# Side-chain swaps in a minibinder against a Paenibacillus DUF1292 protein

The target was a DUF1292 domain-containing protein from Paenibacillus.

Target sequence: MIAYGGTELKELRFERMEARIEPRDEQWIDVEVRFRLADGSVPPEGFEELSALLICTHDGEIFDIVPQDEGRDCEFRFTESEKQQLRSFYEREVRHRIG

Starting binder sequence: SRELEVKARLKELAEMVQDGAPADDQRALVAEIRGYAAPDELPYVDELERRIDELEVAQGISKEATLAAKRPFRDILQDFVPVVLQAYKAARAQ

Here is the predicted structure of the unmutated complex.
Amino acid sequence: MIAYGGTELKELRFERMEARIEPRDEQWIDVEVRFRLADGSVPPEGFEELSALLICTHDGEIFDIVPQDEGRDCEFRFTESEKQQLRSFYEREVRHRIG
Amino acid sequence: SRELEVKARLKELAEMVQDGAPADDQRALVAEIRGYAAPDELPYVDELERRIDELEVAQGISKEATLAAKRPFRDILQDFVPVVLQAYKAARAQ
């Protein structure tokens, strides 16, 4: 994860990913992804409970991937490696449940 | 189609905003969006330009201000996408 305007801090590795699908409206589906951190990965200081929000359309396309702390937006962004872990999990385990 | 060009760029802009891309990169992308926008979509483009300005100011203040400025930006992006998709659907029906 990387702080806004900051340098690379730590690459996180996710394991045991689970998704909760919550349709928001006719256009948007919120997919909350919870996970454990693998290989002794630790989020940046100040996190209570890191999770990911995938903002998706009803046809299953991911529009945005947002890191959250206790279900709220936070001051960090995912690296491309972290986003790819989330996309891989989504395509494998979640997308077929949406449409 | 112009609708797919707008949608693709809105998705790219959402990534730029989330990732903290420079404001000038965001403005260049919004200028491309304006080039494809229908007349009834121009108010959304105008709002995106205002949100870039607000986000740039917030980035000069604090991380907390930056976070607070990102939420309205994301909201406008999520309001604009359905308008473009509706227009796309209508264009295909003709």

All structures and binding outcomes described here were computed, not measured.

## Leu85 to Phe

The first variant swapped Leu85 to Phe in the binder's fourth helix, where the leucine had no lasting target contact. The predicted outcome for binding was a large decline. The variant could not be placed reliably on the target, leaving no contacts to explain the loss. The starting sequence remained the working design, the basis of each variant until one improved on it.

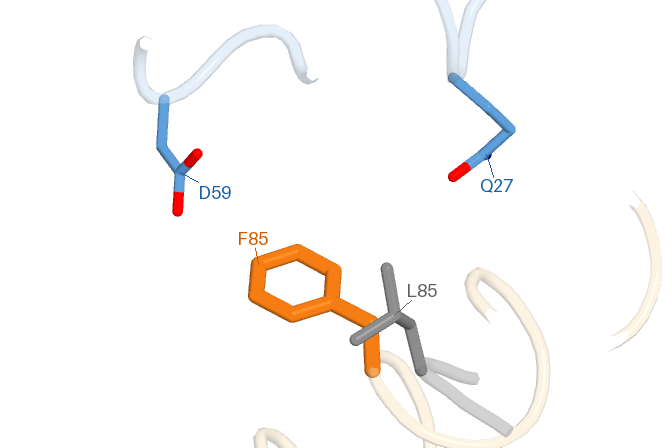
Leu85 to Phe near target Gln27 and Asp59, with the old side chain gray, the new one orange and target residues blue. The close-ups each come from a single predicted structure, whose polar contacts are dashed; the description keeps to bonds found in a majority of the models.

## Lys7 to His, Asp19 to Glu and Glu64 to Lys

In the binder's first helix, Lys7 formed a salt bridge with target Glu61, while Asp19 contacted target Arg77 and Lys83. Binder Glu64 had no regular partner. Relative to the working design, these swaps greatly weakened the predicted association. No dependable binding mode emerged, and the damage could not be assigned to any one swap.

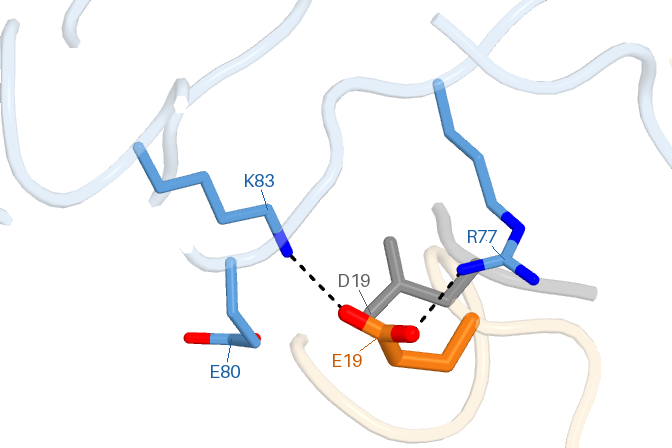
Asp19 to Glu, with target Arg77, Glu80 and Lys83.

## Pro82 to Trp

Binder Pro82, in the fourth helix, rested against target Gln27. With tryptophan there, the predicted binding outlook was negative. The new ring reached target Gln27 and Trp28, but the binder shifted. Its Gln18 gained hydrogen bonds to the target backbone, while its Lys11 lost hold of target Glu61, Ile62 and Phe63. Making room for the ring probably cost more than it returned.

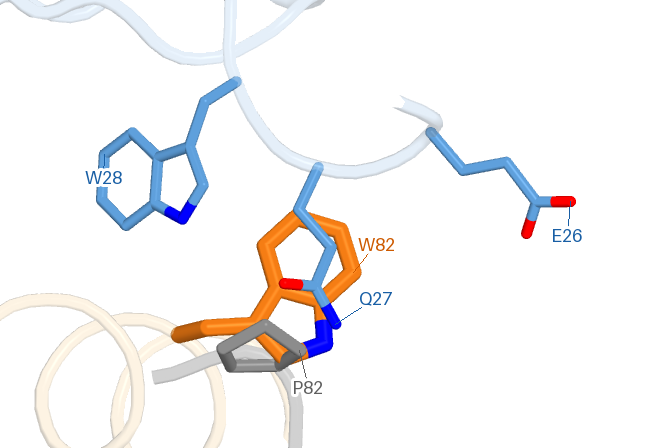
Pro82 to Trp, with target Glu26, Gln27 and Trp28.

## Lys7 to Glu, Thr66 to Ile and Val81 to Leu

Binder Lys7 paired with target Glu61, Thr66 lay against target Tyr4, and Val81 met target Trp28 and Phe63. Computed affinity fell far below that of the working design. Ile66 and Leu81 kept the same partners, but binder positions 7 and 11 both lost their salt bridges to Glu61. Reversing a charge near that acidic residue was a plausible cause, though it was not tested alone.

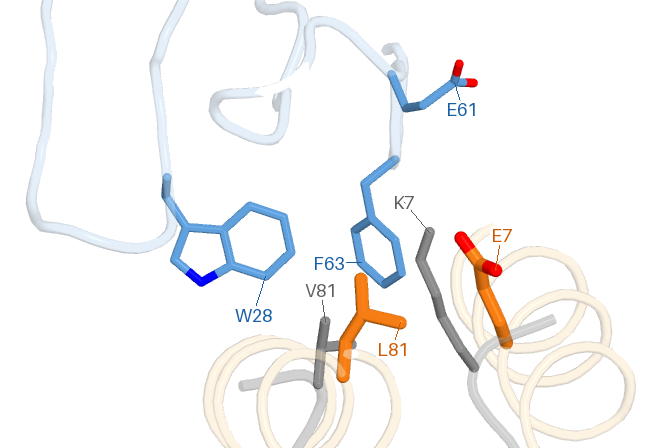
Val81 to Leu and Lys7 to Glu, with target Trp28, Glu61 and Phe63.

## Val81 to Tyr

Binder Val81, nestled against target Trp28 and Phe63, became tyrosine. The predicted outcome for binding was an improvement. Tyr81 kept both aromatic neighbors, reached target Thr57 and hydrogen-bonded to target Glu61. Nearby, binder Gln78 gained contact with Phe63, and binder Pro82 with Trp28. Tyrosine probably suited this spot because its ring covered more nonpolar surface while its hydroxyl found a polar partner at the edge. The swap entered the working design.

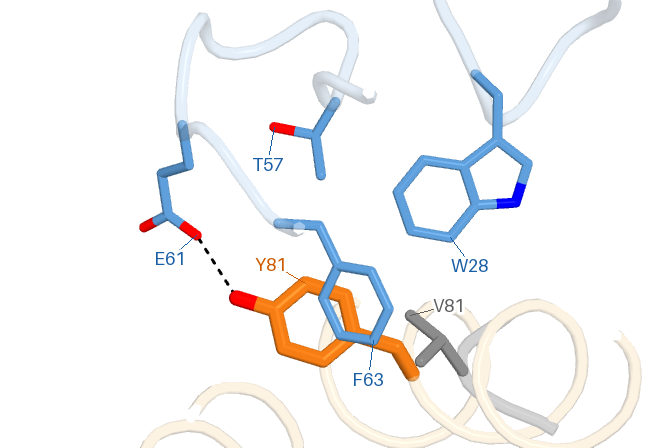
Val81 to Tyr, with target Trp28, Thr57, Glu61 and Phe63.

## Arg74 to Leu

Arg74, in the binder's fourth helix, formed a salt bridge with Asp73 in a target loop. Relative to the working design, leucine sharply weakened the modelled association. Leu74 found no stable partner, and binder Asp19 lost its backbone hydrogen bond to target Arg77. A shorter, uncharged side chain apparently offered nothing to replace the ion pair.

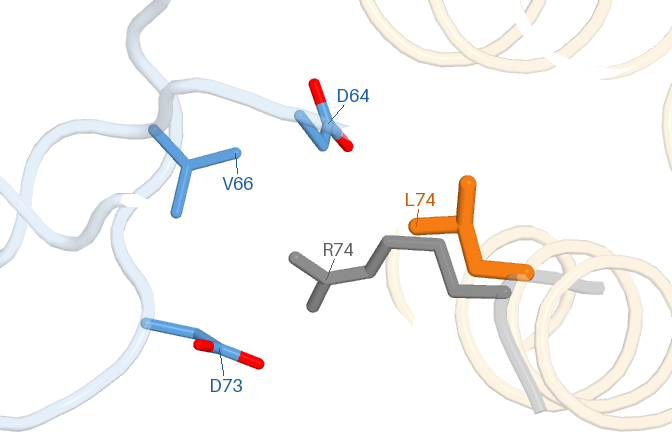
Arg74 to Leu, with target Asp64, Val66 and Asp73.

## Asp19 to Glu, Gln59 to Leu and Pro82 to His

Binder Asp19 engaged target Arg77 and Lys83, Gln59 in the third helix grazed target Tyr4, and Pro82 sat against target Gln27 and Trp28. The predicted binding outlook was strongly negative. Leu59 settled onto Tyr4, but the binder moved, Glu19 lacked the salt bridge to Lys83, and His82 only brushed its neighbors. Binder Lys11 and Ala14 also left target Phe63. The movement recalled Pro82 to Trp, although any of these swaps could have contributed.

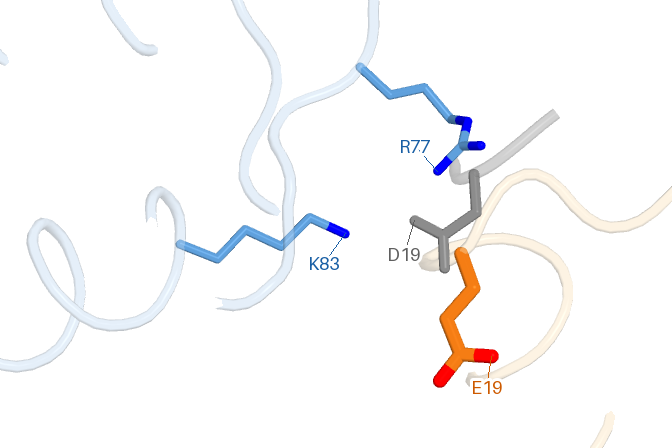
Asp19 to Glu, with target Arg77 and Lys83 and the old binder superimposed on the new pose.

## Leu67 to Asn

Leu67, in the binder's fourth helix, lay against target loop residues Cys74 and Glu75. With asparagine, predicted affinity declined steeply from the working design. Asn67 hydrogen-bonded to Glu75 but gave up Cys74, and binder Asp19 lost its bonds to target Arg77 and Lys83. The new hydrogen bond, which had to compete with water, was probably a poor trade for leucine's nonpolar packing.

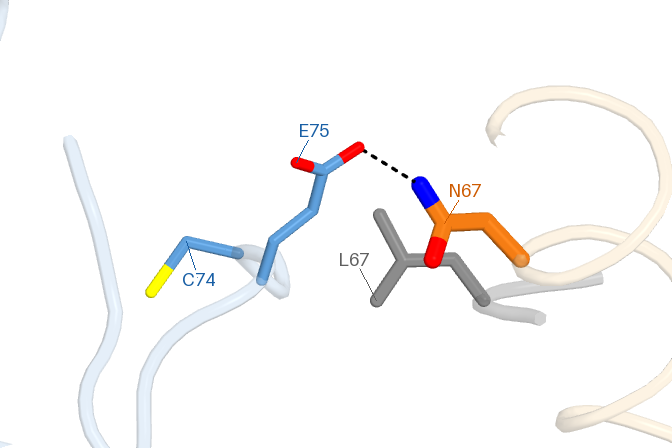
Leu67 to Asn, with target Cys74 and Glu75.

## Lys11 to Arg, Arg71 to Val and Leu77 to Ile

Binder Lys11 and Leu77 both touched target Phe63, while Arg71 formed a salt bridge with target Asp73. The computed outcome for binding was a large decline. Arg11 and Ile77 stayed on Phe63, and Arg11 paired with target Glu61, but Val71 hardly reached Asp73 and binder Gln78 slipped off Phe63. Losing a positive charge near Asp73 may have mattered, as at position 74, but the swaps were not separated.

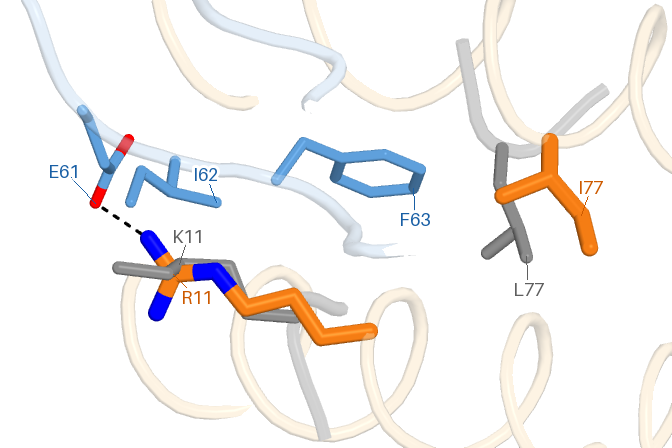
Lys11 to Arg and Leu77 to Ile, with target Glu61, Ile62 and Phe63.

## Lys7 to Phe, Glu15 to Lys and Leu67 to Ser

Binder Lys7 only skimmed target Glu61 at this stage, Glu15 formed salt bridges with target Lys83 and Arg87, and Leu67 covered target Cys74 and Glu75. Relative to the working design, the swaps greatly weakened the predicted association. No trustworthy arrangement of the complex resulted. A lysine facing basic residues and reduced packing at position 67 were both reasonable suspects.

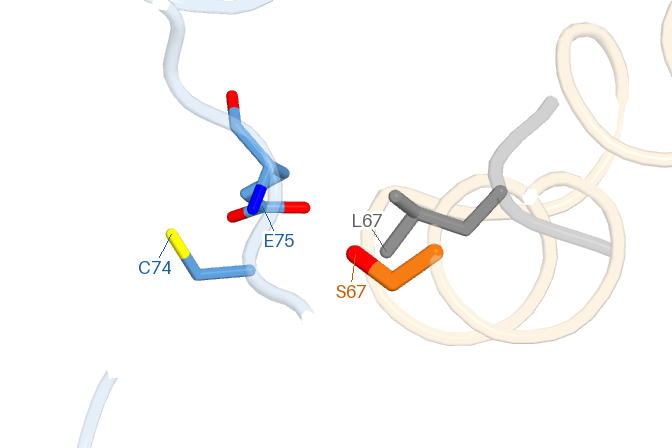
Leu67 to Ser, with target Cys74 and Glu75.

## Glu15 to Tyr, Lys63 to Phe and Gln78 to Leu

Binder Glu15 paired with target Lys83 and Arg87, and Lys63 touched target Tyr4 and Glu75. Binder Gln78 hydrogen-bonded to target Arg24 and lay across Trp28, Ile55 and Phe63. The modelled binding outlook was strongly negative. Tyr15 made only glancing contacts, the new phenylalanine kept just Tyr4, and Leu78 lost Arg24 and Ile55. The missing salt bridges and leucine's shorter reach could each have contributed.

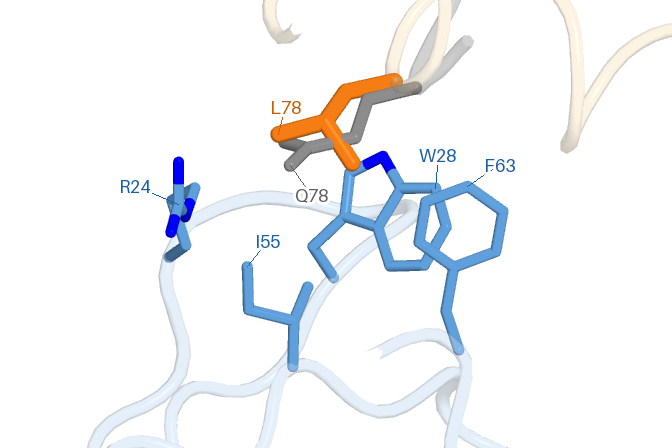
Gln78 to Leu, with target Arg24, Trp28, Ile55 and Phe63.

## Gln59 to Thr, Asp75 to Glu and Gln78 to Met

Binder Gln59 grazed target Tyr4, Asp75 had no consistent partner, and Gln78 spanned target Arg24, Trp28, Ile55 and Phe63. Predicted affinity improved over the working design. Met78 traded the hydrogen bond to Arg24 for packing against it, kept the other neighbors and preserved its backbone hydrogen bond to Trp28. Binder Thr59 and Glu75 gained no contacts. A flexible, unbranched, nonpolar chain plausibly fitted this largely hydrophobic patch, but no variant isolated methionine's share of the gain. All three swaps joined Tyr81 in the working design.

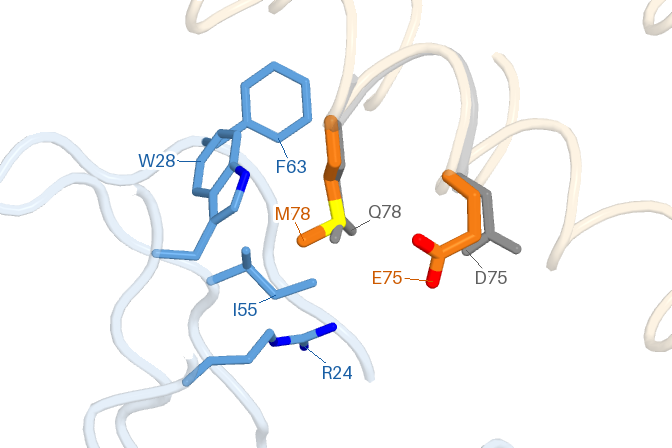
Gln78 to Met and Asp75 to Glu, with target Arg24, Trp28, Ile55 and Phe63.

## Lys63 to His

Lys63, early in the binder's fourth helix and now only lightly touching target Tyr4 and Glu75, became histidine. The predicted outcome for binding was essentially no change. His63 sat more firmly against both residues, suggesting that closer contact here added little. The swap was not kept.

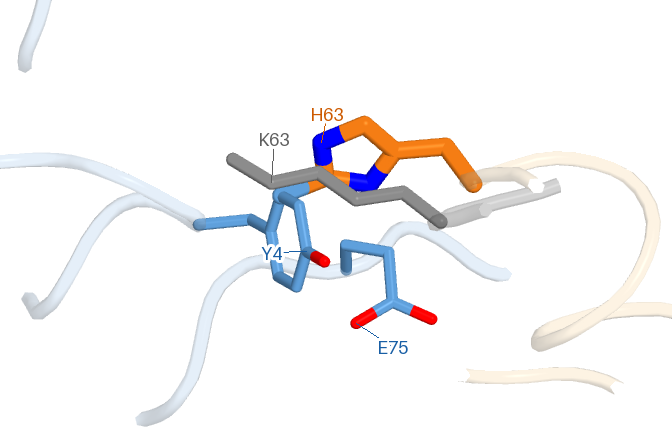
Lys63 to His, with target Tyr4 and Glu75.

## Ser62 to Gly, Pro82 to Ala and Ala87 to Leu

Binder Ser62, in a loop, and Ala87, in the fourth helix, had no persistent target contacts, whereas Pro82 met target Gln27 and Trp28. Relative to the working design, the swaps severely weakened the computed association. The binder's placement became uncertain. Loss of proline's fit or a change in the binder's own shape was possible, but neither could be confirmed.

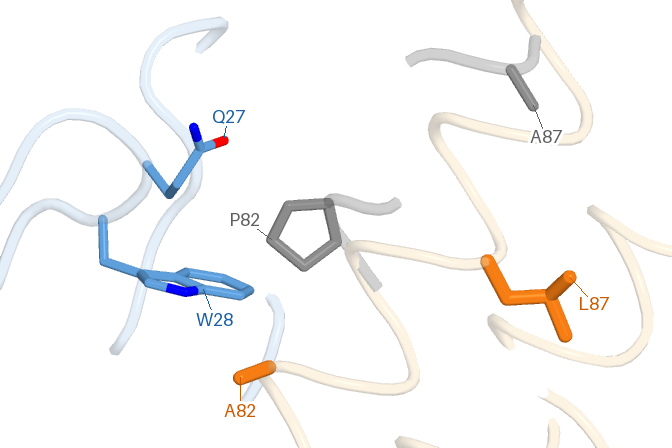
Pro82 to Ala and Ala87 to Leu, superimposed on the earlier design's pose, with target Gln27 and Trp28.

## Glu15 to Tyr, Asp19 to Tyr and Met78 to Glu

Binder Glu15 and Asp19 both paired with target Lys83, and Met78 covered target Arg24, Trp28, Ile55 and Phe63. The predicted binding outlook was strongly negative. No credible bound structure emerged. Removing the acidic partners of Lys83 and putting a charge on a mostly nonpolar patch were both likely liabilities.

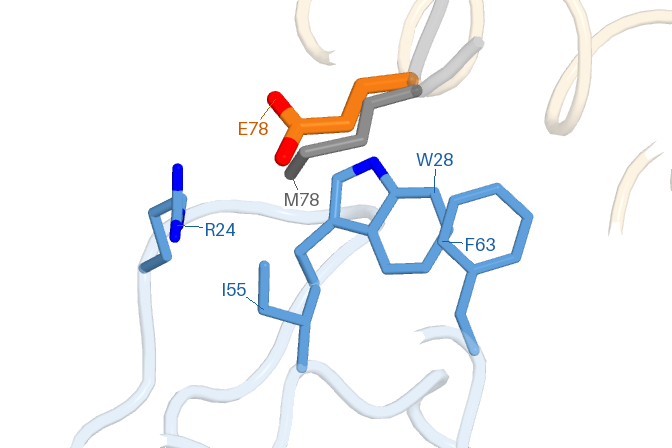
Met78 to Glu, superimposed on the earlier design's pose, with target Arg24, Trp28, Ile55 and Phe63.

## Asp19 to Val

Binder Asp19 formed a salt bridge with target Lys83 and, through its backbone, a hydrogen bond with target Arg77. With valine, expected affinity declined from the working design. Val19 leaned against Arg77 but made neither polar interaction. Nonpolar contact seemed an inadequate substitute beside these basic residues.

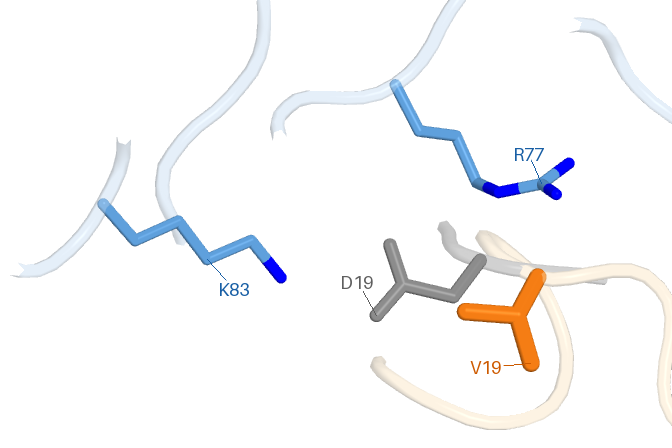
Asp19 to Val, with target Arg77 and Lys83.

## Lys70 to Gly

Binder Lys70 was swapped to glycine. It had touched target Tyr4 in the starting design but no longer held a regular contact. The predicted outcome for binding was a large decline. Gly70 likewise had no partner, so local contacts did not explain the result. Glycine may have loosened the fourth helix and disturbed the wider interface, where binder Lys11 lost its salt bridge to target Glu61.

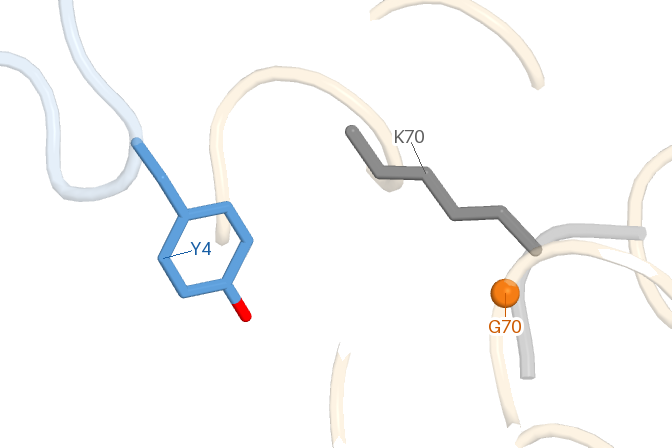
Lys70 to Gly, with target Tyr4.

## Ala14 to Val, Thr66 to Val and Arg74 to Gln

Binder Ala14 touched target Phe63, Thr66 rested on target Tyr4, and Arg74 paired with target Asp73. Relative to the working design, the swaps weakened the predicted association. Both valines kept the old partners, and Val14 also reached target Asp64. Gln74 hydrogen-bonded to Asp64 in place of the salt bridge, while binder Asp19 switched its ion pair from target Lys83 to Arg77. The lost charge at position 74 was a likely contributor, consistent with Arg74 to Leu, though the valines could not be excluded.

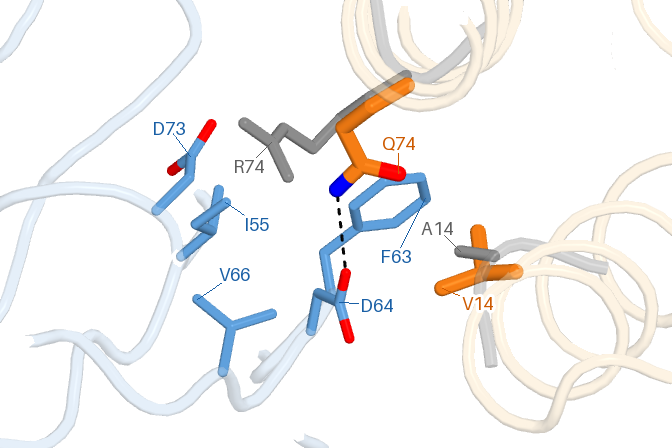
Arg74 to Gln and Ala14 to Val, with target Ile55, Phe63, Asp64, Val66 and Asp73.

## The final design and the target's preferences

The best design carried Val81 to Tyr together with Gln59 to Thr, Asp75 to Glu and Gln78 to Met. Its predicted binding was far better than that of the starting design, and its interface was modelled with confidence.

Final binder sequence: SRELEVKARLKELAEMVQDGAPADDQRALVAEIRGYAAPDELPYVDELERRIDELEVATGISKEATLAAKRPFREILMDFYPVVLQAYKAARAQ

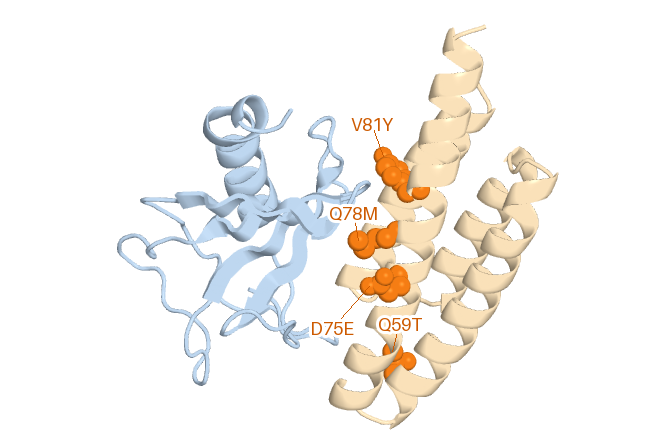
The whole final complex, with the target pale blue, the binder pale orange and side chains that differ from the start as orange spheres.

The predictions favored a binder that covered the target's strand surface around Trp28 and Phe63. Tyrosine at binder position 81 had the clearest support, combining aromatic packing with a hydrogen bond to target Glu61. Methionine appeared to suit position 78, although it was only introduced alongside other swaps. Binder Ala14, Leu77 and Pro82 completed this patch, and every variant that replaced the proline fared worse. Farther along the interface, the predictions preferred nonpolar leucine at binder position 67, against target Cys74 and Glu75.

Around that packing, the predictions favored complementary charges: basic side chains at binder positions 7 and 11 for target Glu61, arginine at 74 and perhaps 71 for target Asp73, and acidic side chains at 15 and 19 for target Lys83. Single swaps supported this at positions 19 and 74, while the rest was inferred from combined variants. The changes to avoid were removing or reversing those charges, adding bulky aromatics at binder positions 82 or 85, and placing glycine within the helix at 70. New contacts seldom improved predicted binding when they came at the expense of existing salt bridges or close nonpolar packing.